# An antibody Fv against an ASCH domain-containing protein

The binder covers a largely acidic surface of an ASCH domain-containing protein. Loops rich in aspartate and glutamate surround a phenylalanine, and the strands beside them present neighboring tryptophans flanked by more glutamates.

Target sequence: MKVLNLIIKQKYFDAILAGRKVQEFREVRPTTIKKLLQLDADGFEVEDEHGNAQPIKYDAIQFYVGYNKDRDSALVEVLGAHCEVFVDADGNPITYEYGKDKGGNPLEWWAEQVVYDLGKVLSHNIRDKSKTI

Starting Fv: VH: DVQLQESGPSLVKPSQTLSLTCSVTGDYMLRARRSWIRKFPGNRLEYMGYVTYNGRARYNPSLKSRISITRDTSKNQYYLDLNSVTTEDTATYYCANRIPRYWGQGTLVTVSA VL: DIVLTQSPATLSVTPGNSVSLSCRASQSVEDRLHWYQQKSHESPRLLIKYASTLASGIPSRFRGRGRGTRFRLSINSVETEDFGMYFCQQSYKSPRTFGGGTKLEIK

Modelled complex:
């Protein structure tokens, strides 16, 4: 089973456990692309027959609320994933600069995110708040 | 439908830079890799390299520092620059994208003194 | 570089008969092998993608098979418009490479 580990804020974690939040969104950046998108041997996004980026196929997401060792956590099934490109009012990709080519020209990345469709909560570990008083 | 058209000189002198333009029209998939491929006399095909939507490129090692592939998104064009050409660079040059699925018509470039 | 070896170099066939063309890779390319047809004075035309998937607009008499290092292109009941060059190409590993081609000609 392939698992993606993510840090999430308590309010969104609670919404996932309650079934109110059924999708998770993660921005793709040059620093996170290796854990989110399938890459070819050149380290570039896998080209599919429709030109869409392909998310790494995770079976589940392990969510953690913060970094404390006794933090709330939940393992949640992933039913599917897809990549979305943010567009302006004219339908053009929104871009940002990061890195340069060998001629010194800036590389112009699309602003995009992976959308994970969440399934059932497979397991969880919820801190007992009665012990904190 | 996607249409690709090569443009540039048909004759280049040795030691000069070969520069070609690919113009893309139609329902172009913006993320598709933008490739250059050449066919030598004798029917040998060589994949020269590609540039991605954001300017990252990968080149055939046989061409090393001689090759540059760049793009201009606002013009829906991409370019080949091949430095220090010799008569061995005489070939028909194609621009292509995707697998490639789509190919230009090709342009013959002769390198001759 | 992954070398693709195509055989035979030339294949003579009477229209109506069927043929099979071979492409062998020097190392596994999984299913990342594609087939092209190129007629005189034309650009290459994608026939088969990912070893066995027929490209859009290609007649069903074309069929691709194979995985790993051994691939075949079959043409059932060859038609006169099928004569020309056939190339295989791998997209598994950079640099992407082409085979040397098979010429399909009228017997």
């Amino acid at each position: 089973m392939k698992v993606l580990n993510l840090i999430i804020k308590q309010k969104y974690f609670d919404a996932i456990l309650a079934g109110r939040k059924v999708q998770e969104f993660r921005e793709v950046r040059p620093t996170t692309i290796k854990k989110l998108l399938q890459l070819d041997a050149d380290g570039f996004e896998v080209e599919d027959e429709h030109g869409n980026a392909q998310p790494i196929k995770y079976d589940a997401i392990q969510f953690y609320v913060g970094y404390n060792k006794d933090r709330d956590s939940a393992l949640v099934e992933v039913l599917g994933a897809h990549c979305e490109v943010f567009v302006d009012a004219d339908g053009n990709p929104i871009t940002y600069e990061y890195g340069k080519d060998k001629g010194g020209n800036p590389l112009e990345w699309w602003a995009e995110q992976v959308v994970y469709d969440l399934g059932k909560v497979l397991s969880h570990n919820i801190r007992d708040k009665s012990k904190t008083i | 439908d996607v249409q690709l058209q090569e443009s540039g000189p048909s004759l280049v002198k040795p030691s000069q830079t070969l520069s070609l333009t690919c113009s893309v029209t139609g329902d172009y998939m913006l993320r598709a890799r933008r490739s250059w491929i050449r066919k030598f006399p004798g029917n040998r095909l060589e994949y020269m390299g590609y540039v991605t939507y954001n300017g990252r490129a990968r080149y055939n090692p046989s061409l090393k520092s001689r090759i540059s592939i760049t793009r201009d998104t606002s013009k829906n064009q991409y370019y080949l620059d091949l430095n220090s050409v010799t008569t061995e660079d005489t070939a028909t040059y194609y621009c292509a994208n995707r697998i490639p699925r789509y190919w230009g018509q090709g342009t013959l470039v002769t390198v001759s003194a | 570089d992954i070398v693709l070896t195509q055989s035979p170099a030339t294949l003579s066939v009477t229209p109506g008969n069927s043929v099979s063309l071979s492409c062998r890779a020097s190392q596994s390319v999984e299913d990342r092998l594609h087939w092209y047809q190129q007629k005189s004075h034309e650009s290459p035309r994608l026939l088969i993608k990912y070893a066995s998937t027929l490209a859009s607009g290609i007649p069903s008499r074309f069929r691709g098979r194979g995985r790993g290092t051994r691939f075949r292109l079959s043409i059932n009941s060859v038609e006169t418009e099928d004569f020309g060059m056939y190339f295989c190409q791998q997209s598994y590993k950079s640099p992407r490479t082409f085979g040397g081609g098979t010429k399909l000609e009228i017997k």

The structures and outcomes here are all computed, and none comes from an assay. Binder residues are marked HC (heavy chain) or LC (light chain), and unmarked residues belong to the target. Numbering is sequential along each chain and follows no antibody scheme.

## The CDR-H1 arginines and the acidic surface

In round 1 we introduce HC R31M, and the prediction is much looser binding. In CDR-H1, HC R31 forms a salt bridge with target E112, hydrogen bonds to the G51 backbone and lies against G51, A53 and W110. Methionine only grazes W110, which suggests that a long side chain cannot replace the charged, hydrogen-bonding tip.

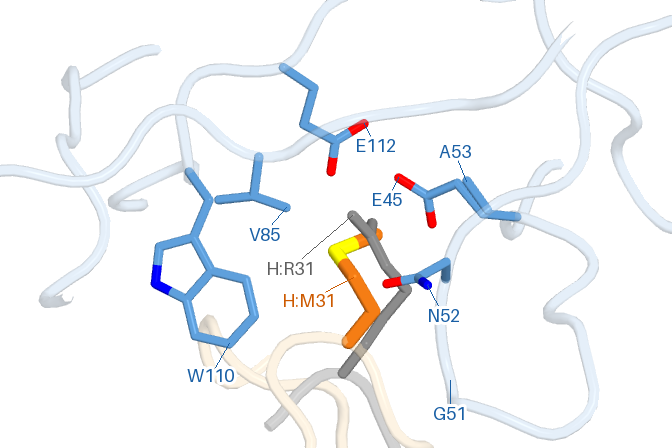
HC R31M near target G51, W110 and E112, with the old side chain gray, the new one orange and target residues blue. In every panel, a dashed line is a polar contact in that particular model; the text counts only contacts that most of the models share.

Round 2 pairs HC R33Y with HC R58M and, judged against the starting design, greatly diminishes predicted binding. HC R33 forms salt bridges with target D40 and E47, as HC R58 in CDR-H2 does with D42. The variant cannot be placed reliably on the target. Losing positive charge opposite an acidic loop is a plausible cause, though neither substitution is tested alone.

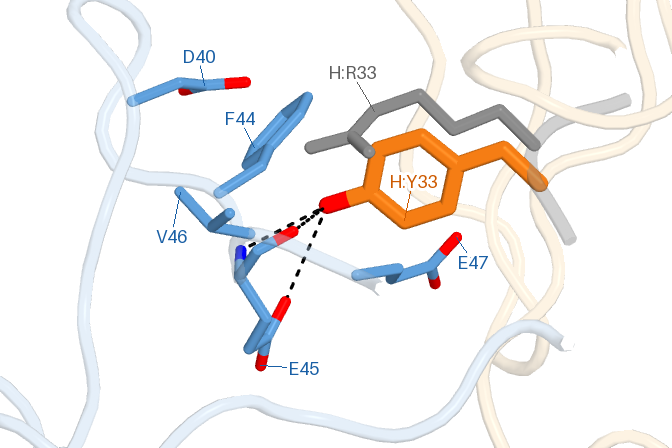
HC R33Y beside target D40, E45 and E47.

## Nonpolar contacts around target F44 and H50

In round 3, the HC T52V variant is predicted to bind more strongly than the starting design. This CDR-H2 threonine rests on target F44, while valine, with a methyl in place of the hydroxyl, only brushes it. Framework residue HC R71 gains a salt bridge with E108, and some contacts lapse, including the hydrogen bond from LC S94 to D42. The benefit may come from a small resettling of the interface, since the local contact does not explain it. HC T52V is carried forward.

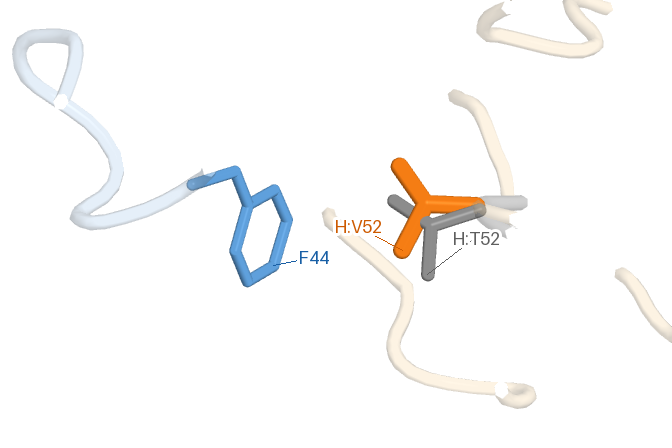
HC T52V next to target F44.

Round 4 tries HC M29I with HC L30I: a predicted impairment relative to the best design so far. HC M29 lies against target H50, but isoleucine there finds no lasting partner. HC I30 keeps the leucine's contact with W110. The lost H50 contact is the visible difference, although either β-branched residue might also strain CDR-H1.

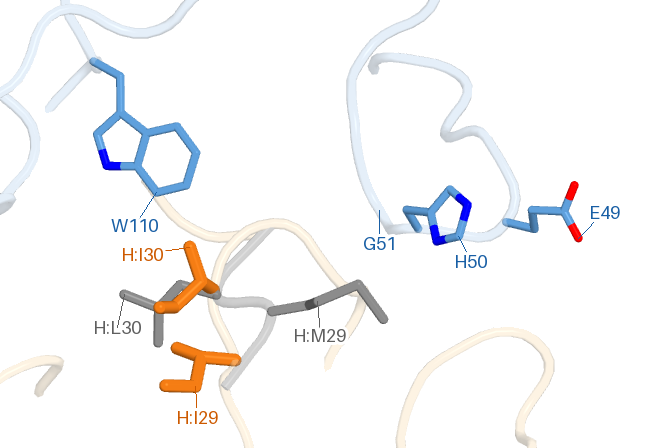
HC M29I and HC L30I with target H50, G51 and W110.

If we introduce HC M29T and the reversion HC V52T, as round 5 does, we see looser modelled binding. HC T29 keeps the H50 contact and adds G51. HC T52 settles back on F44, and the bridge from HC R71 to E108 disappears. Undoing round 3 could be enough to explain the result, so the effect of HC T29 itself stays open.

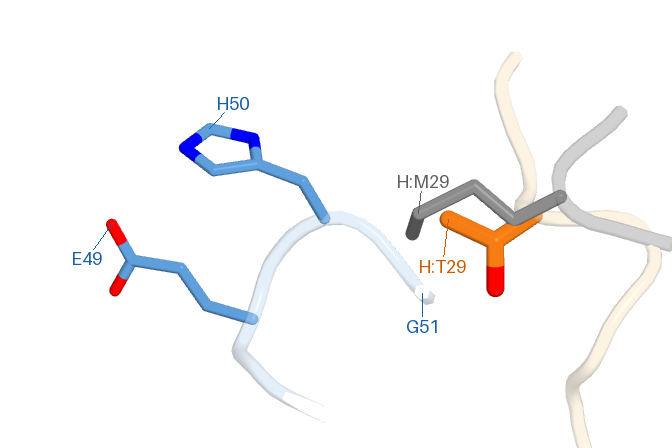
HC M29T near target E49, H50 and G51.

## The tryptophan strand and its acidic neighbors

Judged against the best design so far, HC N54D in round 6 confers sharply diminished predicted binding. This CDR-H2 asparagine contacts target E108 and W109, and its backbone hydrogen bonds to that of E108. With aspartate, no dependable binding geometry emerges. The side chains are nearly the same shape, so repulsion from E108 is the likely reason.

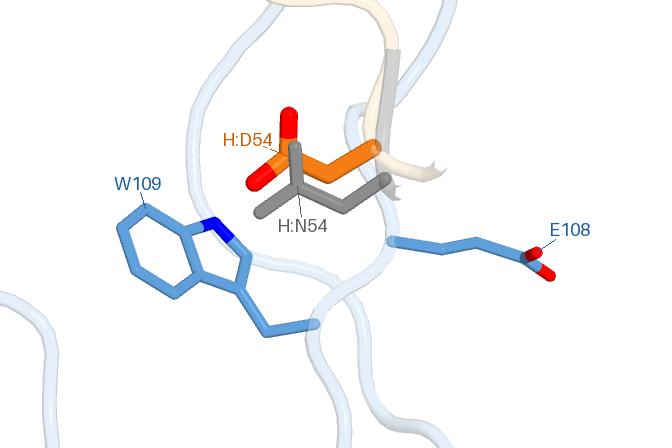
HC N54D beside target E108 and W109.

Round 7 combines HC R31T and HC R33S, and the modelled variant seems to bind far less strongly. HC T31 skims W110 and lacks the arginine's links to E112 and G51. HC S33 hydrogen bonds to E47, replacing a salt bridge to D40 and a hydrogen bond to the E45 backbone. The Fv also shifts on the target. Short, neutral side chains probably lack the reach and charge to anchor CDR-H1.

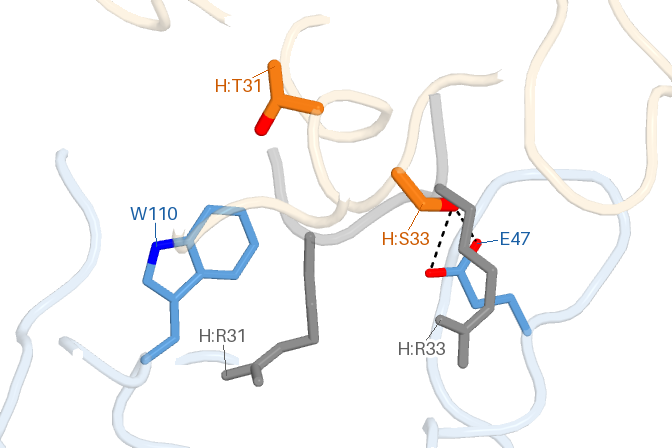
HC R31T and HC R33S near target E47 and W110, with the old binder laid onto the new pose.

Round 8 brings HC R56F, and a large predicted impairment. In CDR-H2, HC R56 lies against target F44, L107 and W109 while forming a salt bridge with E45. The phenylalanine variant has no clear placement. A ring might seem suited to these nonpolar neighbors, but arginine appears to serve both them and the carboxylate with its flexible stem and charged end.

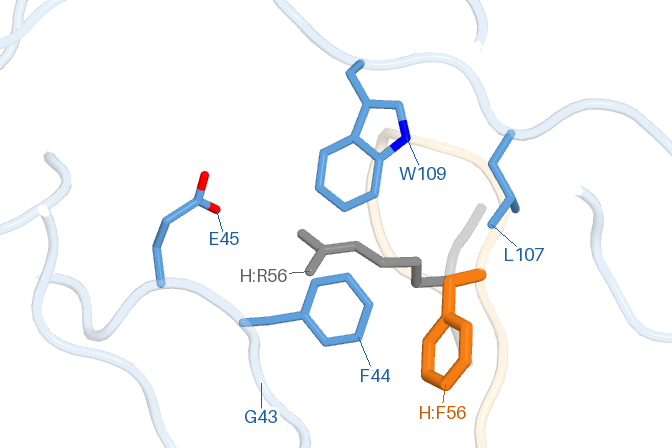
HC R56F among target F44, E45, L107 and W109.

When round 9 introduces HC R31N and HC Y59K, computed binding becomes much looser. In the best design so far, HC R31 reaches target E112 and HC Y59, in CDR-H2, leans on K102. The new contacts are too uncertain to read. Asparagine cannot form the salt bridge, and lysine would put a positive charge near K102, so either could contribute.

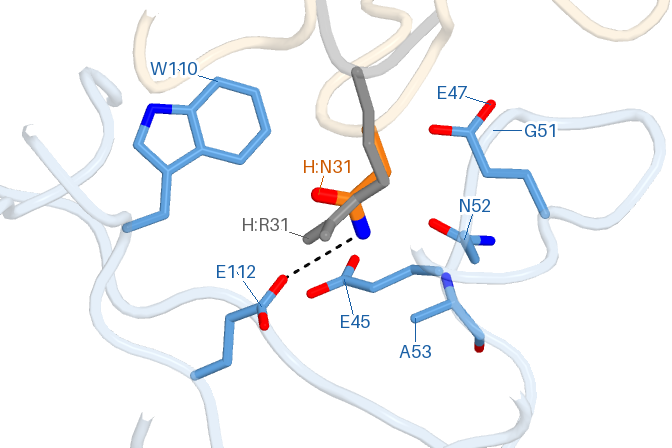
HC R31N near target E47, G51, W110 and E112.

## CDR-H2 aromatics and the CDR-H3 edge

In round 10, HC Y50N diminishes predicted binding compared with the best design so far. The tyrosine hydrogen bonds to target D42 and sets its ring against F44, whereas asparagine scarcely reaches either. HC R33 picks up a salt bridge with D42 and other CDR-H2 residues close on F44, but HC R71 loses E108. The rearrangement apparently does not make up for the tyrosine.

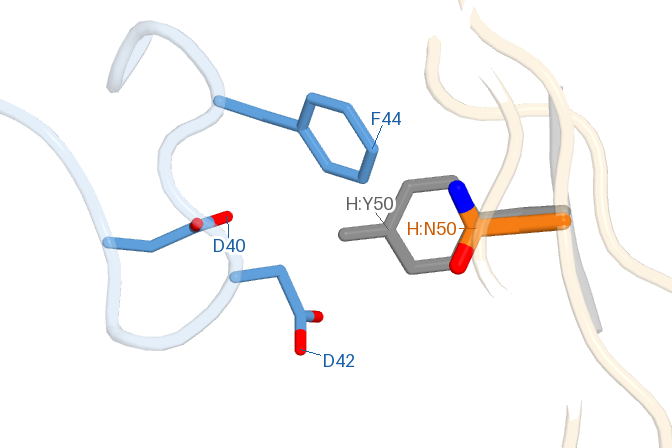
HC Y50N with target D40, D42 and F44.

The round 11 variant, HC Y53F with HC G55D, is expected to bind far less strongly. HC Y53 rests on target W109 and W110 and hydrogen bonds to the W110 backbone, while HC G55 sits just within reach of D101 and L107. The variant finds no convincing fit. The missing hydroxyl, a new negative charge near D101 or the loss of glycine's flexibility could each be responsible.

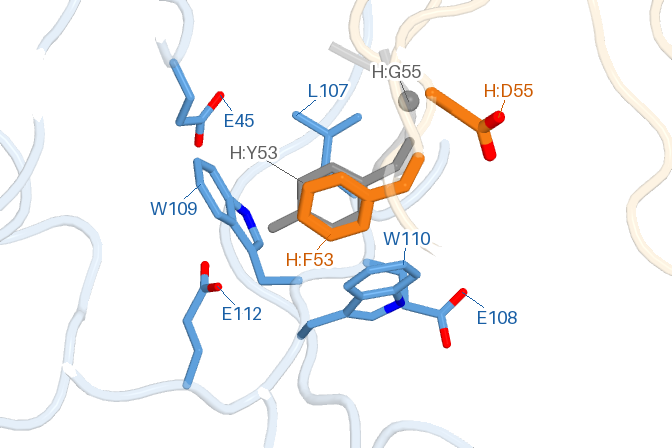
HC Y53F and HC G55D near target L107, E108, W109 and W110.

Round 12 tests HC R98K in CDR-H3: probably a wash for predicted binding. The arginine makes only glancing contact with target E49, and lysine hydrogen bonds to that residue's backbone. Either positive side chain seems acceptable at this edge, and the best design so far keeps its arginine.

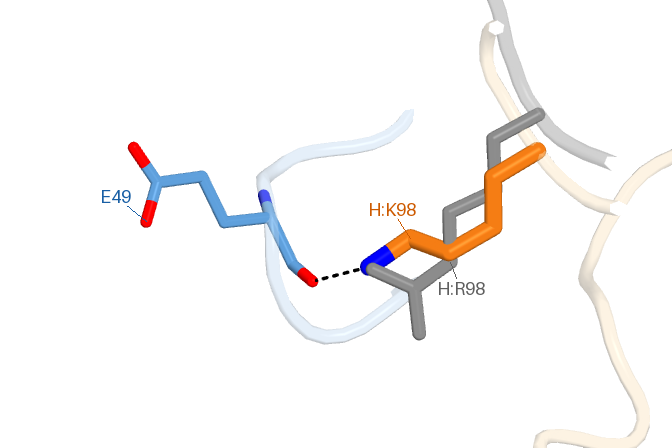
HC R98K beside target E49.

## Contacts with target W110 and D42

If we introduce HC Y53N and HC R58K in round 13, we see much looser predicted binding. These substitutions remove the ring that lies on target W109 and W110, and the arginine that contacts D42 and hydrogen bonds to its backbone. The resulting complex is too uncertain to show what the replacements do, and this round alone cannot separate their effects.

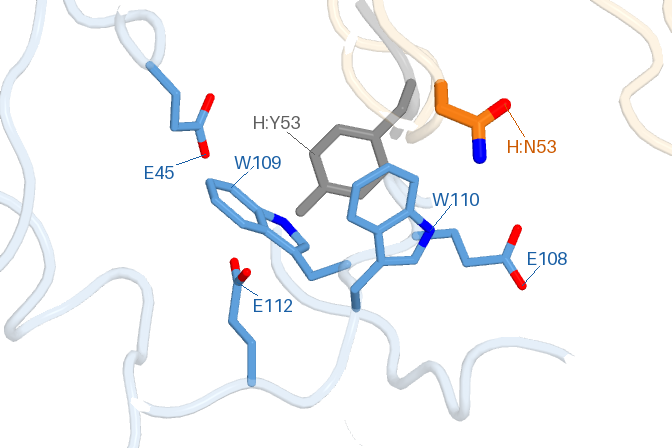
HC Y53N near target W109, W110 and E112.

Round 14 pairs HC Y53H with HC R58K and, judged against the best design so far, improves predicted binding. HC H53 stays on W110 but gives up W109 and the backbone hydrogen bond. HC K58 likewise stays on D42 without bonding to its backbone. Elsewhere, HC V52 settles onto F44 and LC S94 regains its hydrogen bond to D42.

This variant differs from that of round 13 only at HC position 53, so histidine is clearly favored over asparagine there, perhaps because its compact polar ring suits W110. Which substitution supplies the gain over the best design so far is unresolved. Both are carried forward, joining HC T52V.

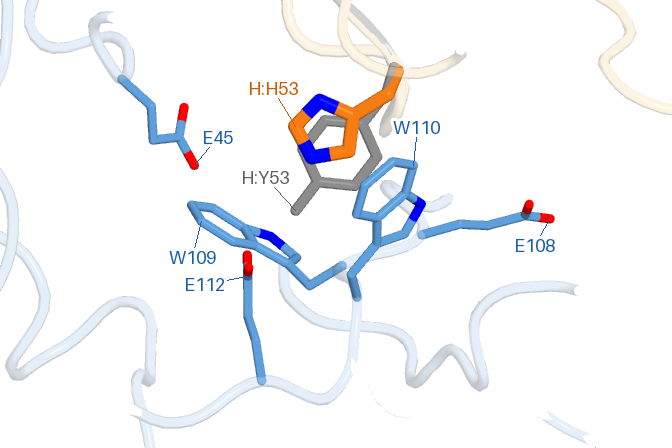
HC Y53H near target W109, W110 and E112.

In round 15, the variant with HC Y50L and HC Y59I is modelled to bind far less strongly. HC L50 keeps the F44 contact but cannot hydrogen bond to D42, and HC I59 loses a faint contact with K102. A new salt bridge from LC R96 to D42 does not rescue it. The result fits round 10 in suggesting that the bond from HC Y50 matters, though HC Y59I may share the cost.

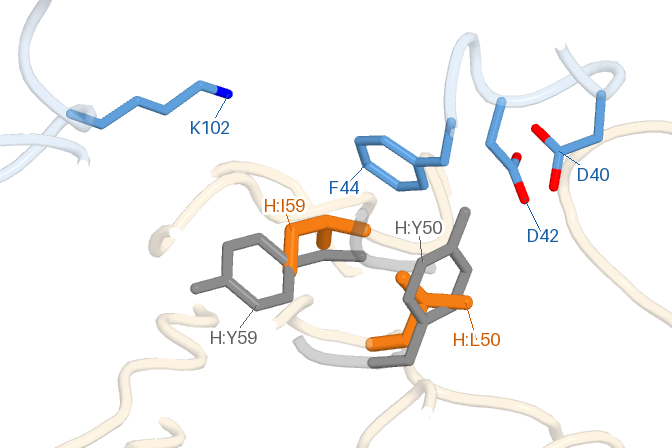
HC Y50L and HC Y59I with target D42, F44 and K102.

Round 16 tries HC R31F: a severe predicted impairment. The arginine lies along target E47, G51 and W110, bonding to the G51 backbone and pairing with E112. With phenylalanine, the Fv has no well-defined position. As with methionine, nonpolar bulk near W110 seems a poor exchange for those polar links.

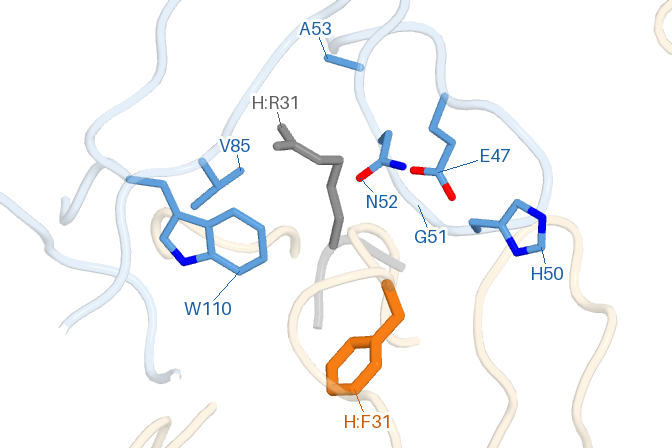
HC R31F among target E47, G51, A53 and W110.

With HC L30F and HC H53L introduced in round 17, computed binding is much looser. HC L30 fits against target P93 and W110, and HC H53 meets the same tryptophan. The variant yields no trustworthy arrangement. Phenylalanine may crowd the site, or leucine may be a poor stand-in for the flat, polar histidine.

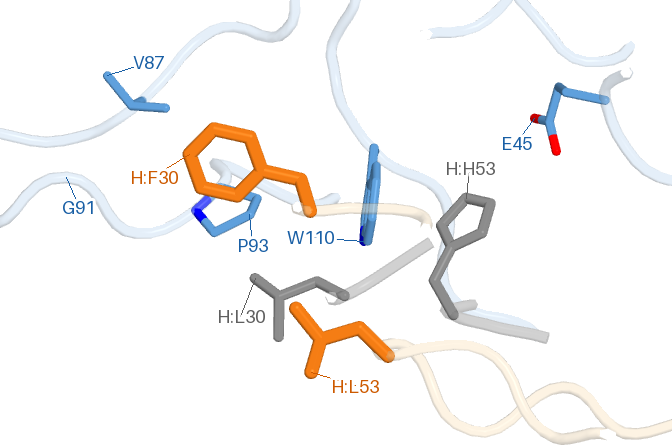
HC L30F and HC H53L near target P93 and W110.

## The interface as a whole

The best design overall comes from round 14 and carries HC T52V, HC Y53H and HC R58K. It is predicted to bind far better than the starting Fv, and its interface is modelled with confidence.

Final Fv: VH: DVQLQESGPSLVKPSQTLSLTCSVTGDYMLRARRSWIRKFPGNRLEYMGYVVHNGRAKYNPSLKSRISITRDTSKNQYYLDLNSVTTEDTATYYCANRIPRYWGQGTLVTVSA VL: DIVLTQSPATLSVTPGNSVSLSCRASQSVEDRLHWYQQKSHESPRLLIKYASTLASGIPSRFRGRGRGTRFRLSINSVETEDFGMYFCQQSYKSPRTFGGGTKLEIK

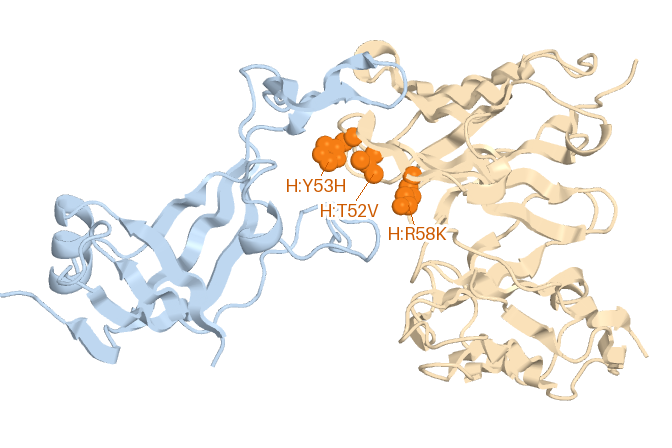
The final complex, with the target pale blue, the binder pale orange and the side chains that differ from the start as orange spheres.

The predictions favor long, positive side chains reaching the target's carboxylates. The clearest cases are HC R31, facing E112, and HC R56, facing E45, where single substitutions are very costly. HC R33, facing D40, also looks worth keeping, although it is only ever changed alongside another residue.

Around the target's aromatic residues, they favor tyrosine at HC position 50 to meet both F44 and D42, valine at HC position 52, and histidine at HC position 53 in combination with HC K58. HC M29 and HC L30 supply nonpolar contacts with H50 and W110, and HC position 98 accepts arginine or lysine.

They disfavor negative charge at HC position 54, where neutral asparagine sits against E108. They also argue against trading the salt-bridging CDR-H1 arginines or HC R56 for neutral side chains, and against removing the hydrogen-bonding ring of HC Y50, even where the neighboring target surface looks hydrophobic.